# Fitting a nanobody to the surface of VraC

A surface that mixes aromatic rings and aliphatic side chains with charges and exposed backbone poses a chemical problem: where should a binder offer a hydrogen bond, and where plain hydrocarbon? Our example is the Staphylococcus protein VraC, paired with a nanobody. All structures and binding changes here are computed predictions, not laboratory observations.

Target sequence: MQYYLKDGEERRTVTFQESDVQKYCLLFNIEFNGHVPTLMCAKLWPEFEIYKSFVKETLILKETYIKEINKLVTNEEYSAILRKISEKIIKNIVKYRYSLEINKNNYKCIYIEQEFIEVKR

Starting nanobody: EVQLVESGGGLVQAGGSLRLSCAASGFLSVFDYLYWYRQAPGKQRVVVASIVFATVKTYSNSVKGRFTISRDNAKNTVYLQMNSLKPEDTAVYYCARLTFSRSGFELHWGQGTQVTVSS

Structure prediction before any mutation:
């Protein structure tokens, strides 16, 4: 099993435990209704192997696009796929685009696309 | 271990402004969940503002339109700009960071900074 970005993507099986989601909802004054708050998906990034080398002090997150197609349900298994969409270099600035897609079987649930900027020396 | 230290609190007249700072002793990831909470005397500590994905901001109804959360990645610092302050905003303000691990998640607090709004 490989945990690094092979061919520009990394895949994981993920589950949002109900107790964790309930605790999250309490911390943010969100009523728990059996569904996973979409912003809780940010927790998935540190679980990917690429995270350790990608996250650094010079990294700036410029844009986040989130599309909710189907609700995530607690205690269900999902497939999470992190893809590097593009890397563009303009002088000392590198622009990265990544997508994080969360699916159940053939159904798309959550799609997140983010643009990062890094200033290189 | 990342330590959080709040500053910028003090005594201010109603209608005034304050800017709180929360300095981290180490690296704050763009993926960290960062918050400002407050605790009024005899009350529970409650969230007033959050910033997730470095850019997605949320506010409690009681502060919406008056308070602004922001962060400076280069300085590992989170800010709370507080405008149009009311006596009801009197509280100890805490910076908090949520981290995730295999066993769940942990909320890490600063020591707090007192804000007192006089009528």
């Amino acid at each position: 099993m490989q945990y690094y970005l092979k061919d520009g993507e990394e895949r994981r099986t993920v589950t949002f435990q109900e107790s964790d989601v309930q605790k999250y909802c309490l911390l943010f004054n969100i009523e728990f209704n059996g569904h996973v708050p979409t912003l809780m998906c940010a927790k998935l990034w540190p679980e990917f192997e690429i995270y350790k080398s990608f996250v650094k002090e010079t990294l700036i997150l410029k844009e986040t696009y989130i599309k909710e197609i189907n609700k995530l349900v607690t205690n269900e298994e999902y497939s999470a796929i992190l893809r590097k969409i593009s890397e563009k270099i303009i002088k000392n600035i590198v622009k990265y685009r990544y997508s994080l897609e969360i699916n159940k079987n053939n159904y798309k649930c959550i799609y997140i696309e983010q643009e990062f900027i890094e200033v290189k020396r | 271990e990342v330590q959080l230290v709040e500053s910028g609190g003090g005594l201010v007249q109603a209608g005034g402004s304050l800017r709180l700072s929360c300095a981290a002793s180490g690296f704050l990831s763009v993926f960290d969940y960062l918050y400002w909470y407050r605790q009024a005397p005899g009350k529970q500590r409650v969230v007033v503002a959050s910033i997730v994905f470095a850019t997605v901001k949320t506010y409690s109804n009681s502060v919406k339109g008056r308070f602004t959360i922001s962060r400076d990645n280069a300085k590992n610092t989170v800010y709370l700009q507080m405008n149009s302050l009311k006596p009801e905003d009197t509280a100890v303000y805490y910076c908090a960071r949520l981290t995730f691990s295999r066993s769940g998640f942990e909320l890490h607090w600063g020591q707090g900074t007192q804000v007192t709004v006089s009528s």

Residues are numbered sequentially along each chain, without an antibody numbering scheme. Each round makes substitutions in the parent, meaning the best design so far, and is judged against it.

## CDR2 and its neighbor CDR1

Problem: Round 1 makes T55I in CDR2. What comes of trading a hydroxyl for more hydrocarbon?

Solution: The variant scores level with the parent, which stays. Thr55 only grazes target Leu61, Lys62 and Thr64, whereas Ile55 rests against Glu63 and Thr64. Binder Tyr33 loses target Tyr24, perhaps offsetting the closer fit.

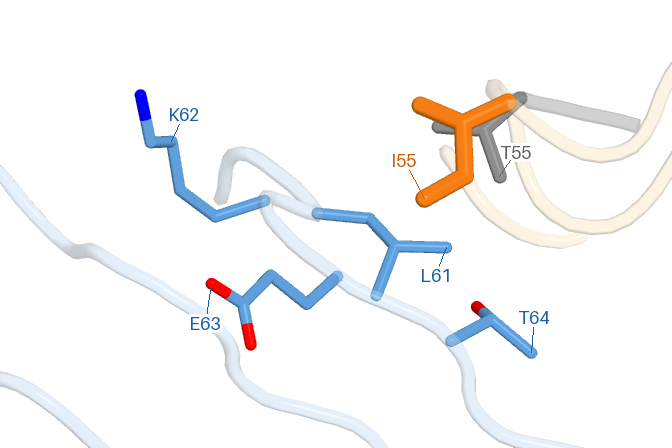
T55I beside target Leu61, Lys62, Glu63 and Thr64, with the old side chain gray, the new one orange and target residues blue. The close-ups each come from a single predicted structure, whose polar contacts are dashed; some don't hold up in repeat predictions, and the text doesn't count them.

Problem: Does an extra carbon matter in round 2, V52L in CDR2?

Solution: Predicted binding is essentially unchanged, and the parent stays. Val52 brushes target Leu39 and Ala42; leucine settles against Leu39. Binder Phe100 and Phe105 gain contacts while Tyr33 loses some, so the changes may cancel.

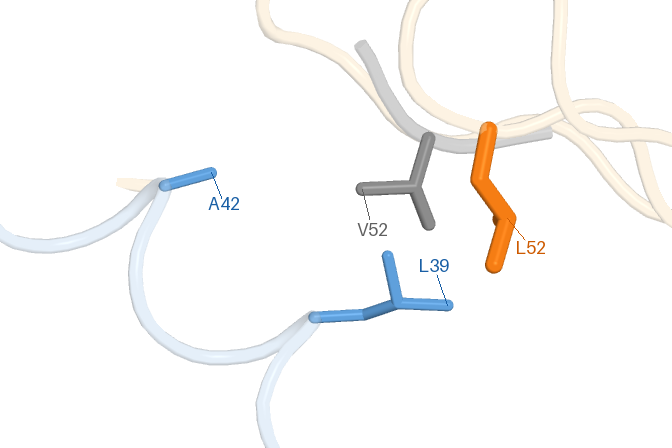
V52L with target Leu39 and Ala42.

Problem: Round 3 removes a hydroxyl from CDR1 with Y33F. What would you expect?

Solution: This is predicted to boost binding and becomes the parent. Tyr33 touches target Tyr24, Leu39 and Ala42 and hydrogen-bonds to the backbone of Leu39, Met40 and Ala42. Phenylalanine keeps only the packing against Leu39 and Ala42. Burying a hydroxyl means stripping away its water, and these bonds may not repay that cost.

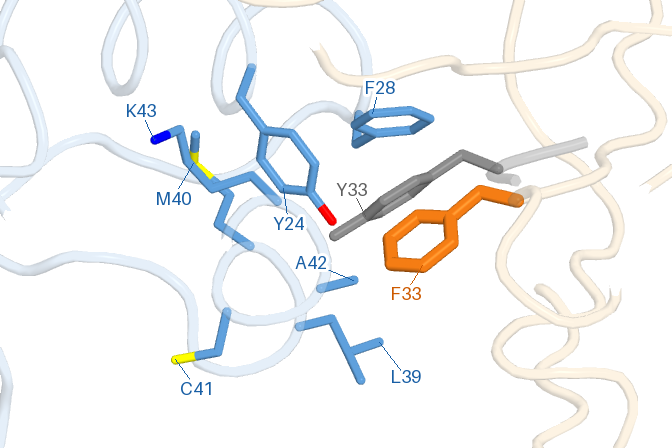
Y33F among target Tyr24, Phe28 and Leu39 through Lys43.

Problem: How does round 4 fare, with S29D+T99V in CDR1 and CDR3?

Solution: It scores far above the parent, and both substitutions carry forward. Ser29 hardly reaches target Tyr51 and Val55; Asp29 lies against both and hydrogen-bonds to Tyr51. Binder Phe31 also gains target Pro46, while Phe33 exchanges target Leu39 for Met40 and Lys43. Position 99 has no lasting target contact either way. Aspartate offers the visible explanation, but valine could help shape its loop, so the credit cannot be divided.

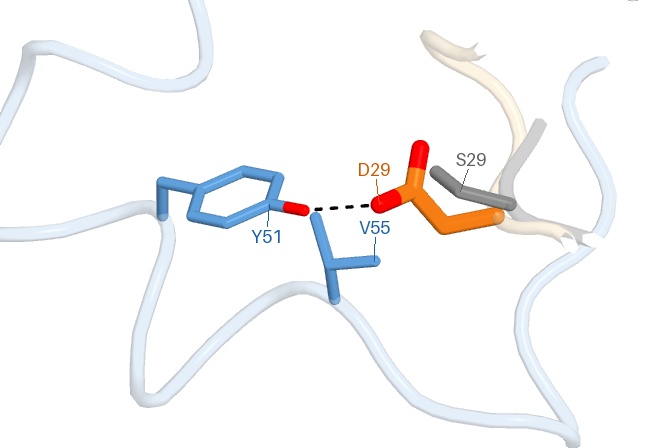
S29D with target Tyr51 and Val55.

## Loops facing the target's helices and strands

Problem: Round 5 gives CDR1 a polar ring, F31H. Which ring suits the site?

Solution: Histidine is disfavored by the calculation. Phe31 nestles among target Trp45, Pro46, Tyr51, Val55 and Phe116. His31 hydrogen-bonds to Tyr51 and Gln114 and reaches Ala42, but loses Pro46, Val55 and Phe116. This largely nonpolar pocket seems to value coverage over new bonds.

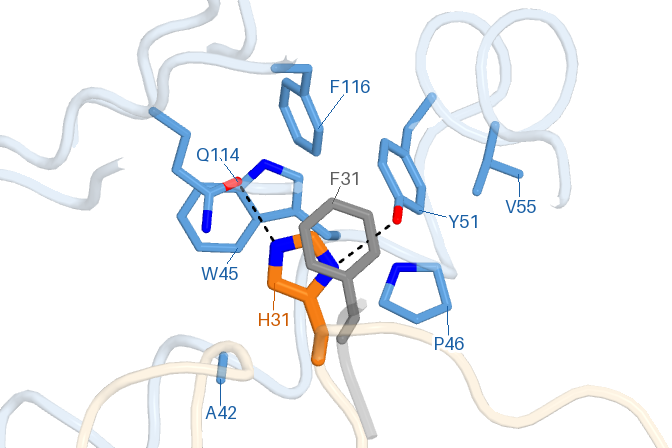
F31H amid target Trp45, Pro46, Tyr51, Val55, Gln114 and Phe116.

Problem: What happens in round 6, when F53L turns a CDR2 aromatic into an aliphatic?

Solution: The predicted effect is strongly negative. Phe53 spans target Ala42, Leu61, Thr64, Ile112 and Gln114, while leucine retains only Ala42. Bridging from helix to strands apparently takes the ring's reach.

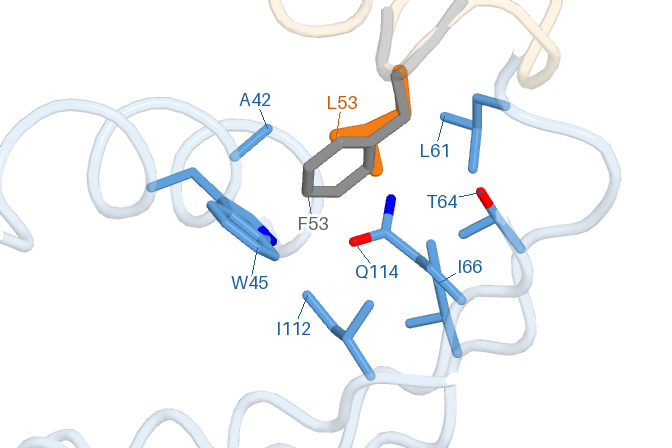
F53L with target Ala42, Leu61, Thr64, Ile112 and Gln114.

Problem: And A54V, next door in CDR2, in round 7?

Solution: Valine is favored by the calculation and joins the parent. Both side chains touch target Leu61, with no change of partners elsewhere. The branched valine plausibly covers that leucine more fully.

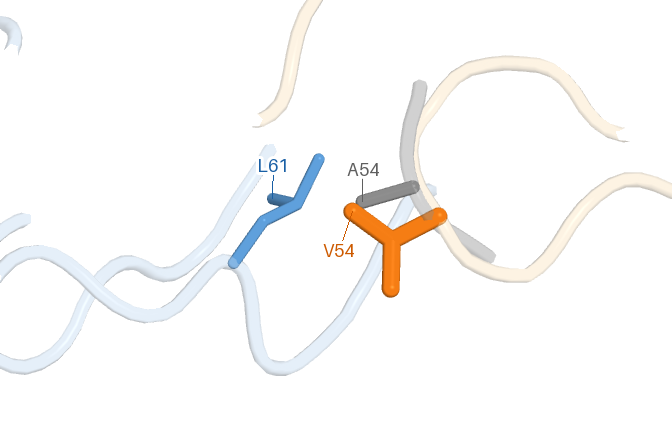
A54V beside target Leu61.

## The flanks and center of the site

Problem: Round 8 combines F27Y+L98M, adding a hydroxyl in CDR1 and a flexible chain in CDR3. Which way does it go?

Solution: The pair scores below the parent. Phe27 lies along target Val55, Lys56 and Glu57; tyrosine bonds to the Lys56 backbone but gives up Val55. Met98 keeps leucine's partners, target Tyr24 and Phe28. Lost nonpolar contact or methionine's flexibility could be responsible.

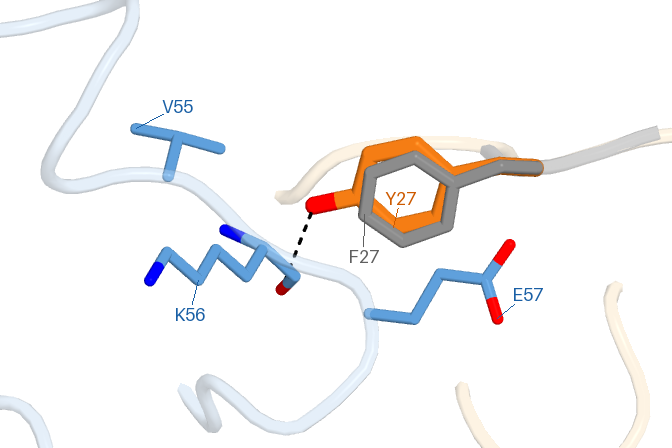
F27Y along target Val55, Lys56 and Glu57.

Problem: What does a hydroxyl do in CDR3, with F105Y in round 9?

Solution: It is predicted to diminish binding sharply. Phe105 lies against target Asp20, Lys23, Tyr24 and Leu27, and its own backbone hydrogen-bonds to Lys23. Tyrosine bonds to the backbone of Asp20 and Tyr24 but loses both interactions with Lys23. Helical backbone usually has partners already, so the hydroxyl may add little while displacing the ring.

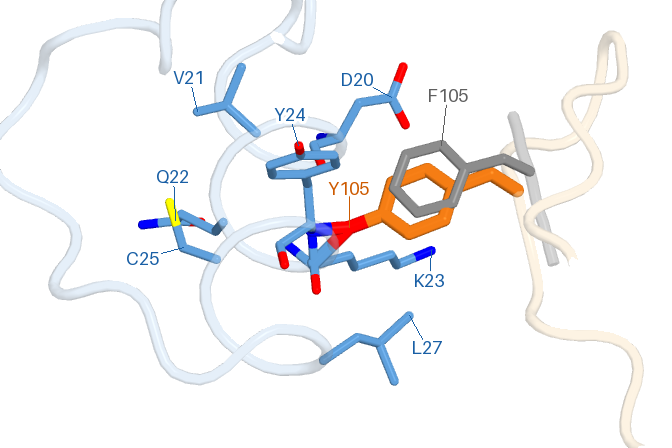
F105Y against target Asp20, Lys23, Tyr24 and Leu27.

Problem: Round 10 places two methionines in CDR1, V30M+F31M. How do they compare with the parent's residues?

Solution: The predicted effect is negative. Met30 extends valine's contact with target Leu61 to Leu59 and Phe116. Met31 keeps target Trp45, Tyr51 and Phe116 but drops Pro46 and Val55. Histidine loses those too, which suggests that phenylalanine fills the pocket better, although neither methionine is tested alone.

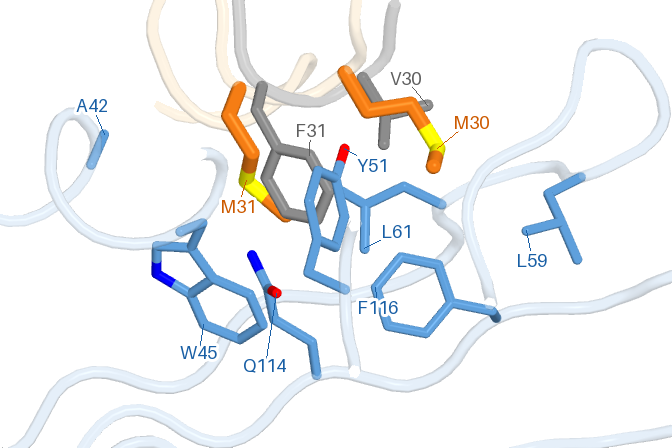
V30M+F31M with target Trp45, Tyr51, Leu59, Leu61 and Phe116.

## CDR2 and CDR3

Problem: Round 11 introduces proline and restores alanine in CDR2, V52P+V54A. What follows?

Solution: The variant scores far below the parent. Pro52 presses on target Leu39, which valine only skims, and Ala54 still meets Leu61. However, binder Phe53 loses target Ile112, and binder Phe33 loses target Lys43. Undoing round 7 probably costs something, and proline may also distort the loop.

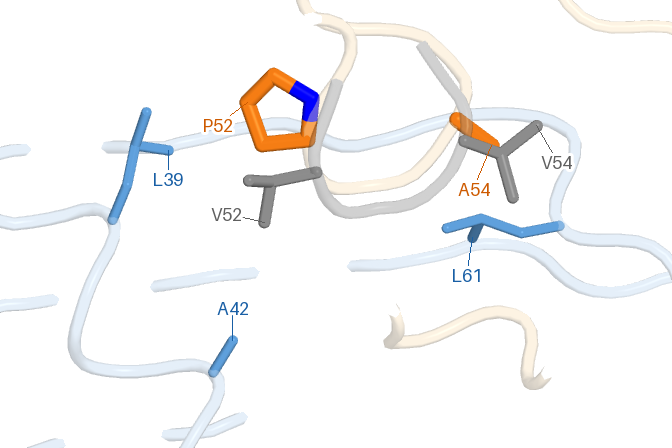
V52P+V54A near target Leu39, Ala42 and Leu61.

Problem: How much does one added carbon count in round 12, V56I in CDR2?

Solution: Isoleucine is strongly disfavored by the calculation. Both residues touch target Leu39 and Thr64, so their own contacts do not explain it. Binder Asp29, Phe31 and Phe33 lose packing against target Tyr51, Pro46 and Lys43, respectively, hinting that the added bulk shifts the nanobody.

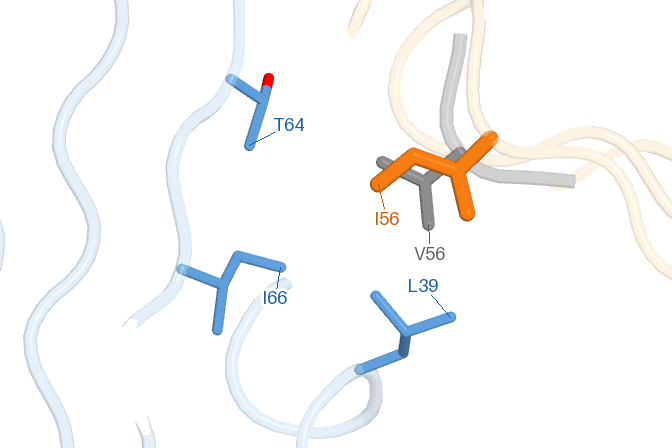
V56I with target Leu39, Thr64 and Ile66.

Problem: Round 13 puts polar groups in CDR2 and CDR3 with F53N+F100D. How does the site respond?

Solution: Together they are predicted to diminish binding greatly. Asn53 trades the ring's broad packing for a hydrogen bond to target Gln114. Phe100 leans on target Lys43, yet Asp100 finds no stable partner despite its complementary charge. Losing either ring's buried surface could contribute.

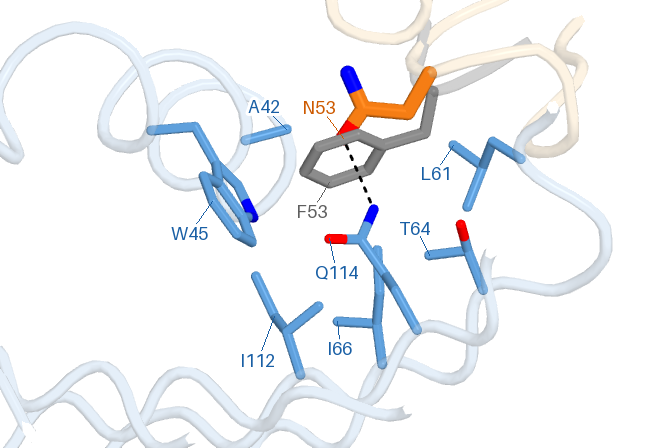
F53N among target Ala42, Trp45, Leu61, Thr64, Ile112 and Gln114.

Problem: Round 14 swaps isomers in CDR3, L107I. Does the branch point matter?

Solution: The predicted effect is large and negative. Leu107 touches target Leu27 and Phe28, whereas isoleucine reaches only Leu27. Branching nearer the backbone probably keeps the side chain from meeting that ring.

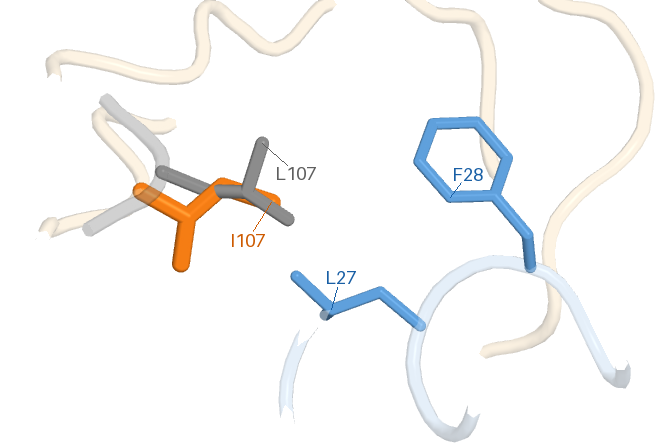
L107I beside target Leu27 and Phe28.

## Across CDR1 and CDR2

Problem: What of round 15, where F27I+Y35R brings a branched chain and a positive charge to CDR1?

Solution: This pair scores far below the parent. In the parent, Phe27 covers target Val55 through Glu57, and Tyr35 meets target Phe28. The variant cannot be placed reliably on the target, so its contacts are unknown and neither substitution can be singled out.

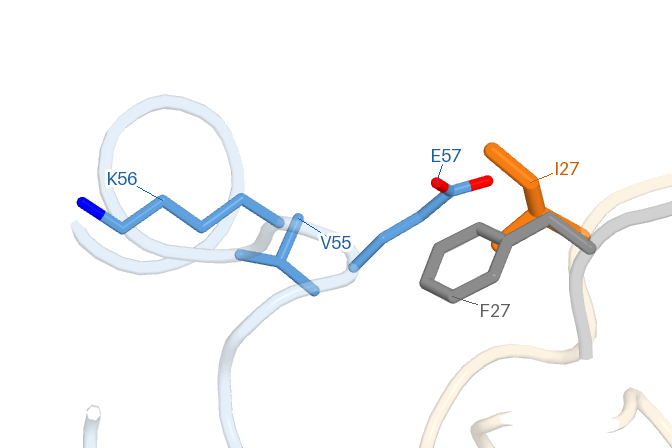
F27I with target Val55, Lys56 and Glu57.

Problem: Round 16 constrains the CDR1 backbone with D29P. What is your guess?

Solution: Proline is heavily disfavored by the calculation. Aspartate's hydrogen bond to target Tyr51 and its packing against Tyr51 and Val55 dwindle to a glancing touch on Tyr51. Serine also makes little contact here, which supports a role for aspartate, though proline may additionally bend the loop.

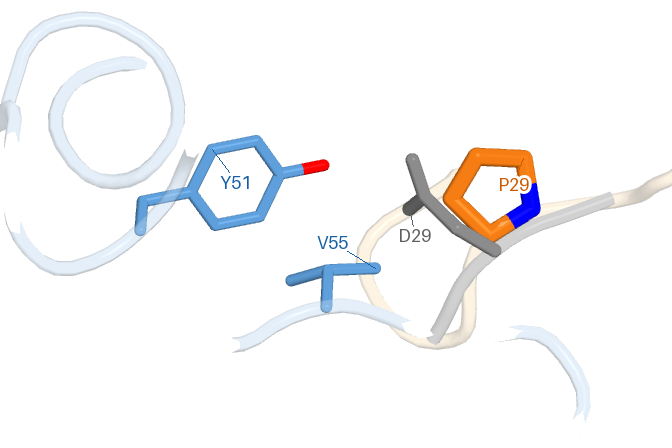
D29P near target Tyr51 and Val55.

Problem: Round 17 repeats F53L, now with Val54 beside it in CDR2. Does the neighbor change the answer?

Solution: Leucine is again predicted to diminish binding sharply. It keeps target Ala42 but loses Trp45, Leu61, Thr64, Ile112 and Gln114. The larger neighbor evidently cannot make up for the ring.

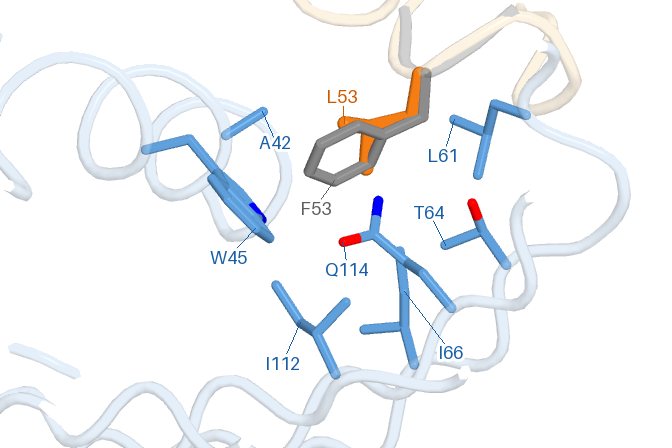
F53L with target Ala42, Trp45, Leu61, Thr64, Ile112 and Gln114.

## The whole interface

The best design comes from round 7, carries S29D+Y33F+A54V+T99V, and scores far above the start, with a confidently predicted interface.

Final nanobody: EVQLVESGGGLVQAGGSLRLSCAASGFLDVFDFLYWYRQAPGKQRVVVASIVFVTVKTYSNSVKGRFTISRDNAKNTVYLQMNSLKPEDTAVYYCARLVFSRSGFELHWGQGTQVTVSS

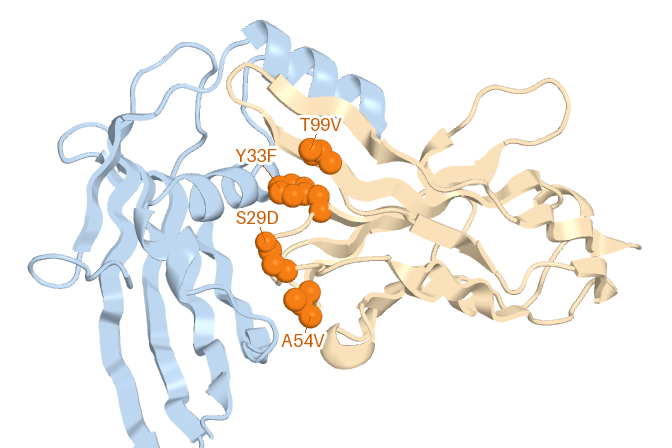
The final complex, with the target pale blue, the binder pale orange and side chains that differ from the start as orange spheres.

What does VraC want from a binder? The predictions favor an interface built on phenylalanines: Phe31 in the pocket around target Trp45 and Tyr51, Phe33 against target Ala42, Phe53 reaching the strands, and Phe105 along the helix bearing target Lys23. Where tyrosine is compared in isolation, at binder positions 33 and 105, the plain ring scores higher.

Around these rings, the calculation prefers closely fitted aliphatic residues: Val54 on target Leu61, Val56 on target Leu39 and Thr64, and Leu107 on target Leu27 and Phe28. It also favors keeping Asp29, which bonds to target Tyr51. Binder Phe27, Tyr35, Leu98, Val99 and Phe100 seem worth retaining, though they are tested only in pairs.

The predictions argue against shrinking the rings, placing proline at 29 or perhaps 52, and assuming that similar aliphatic side chains are interchangeable. Above all, they caution against buying a new hydrogen bond at the price of nonpolar packing.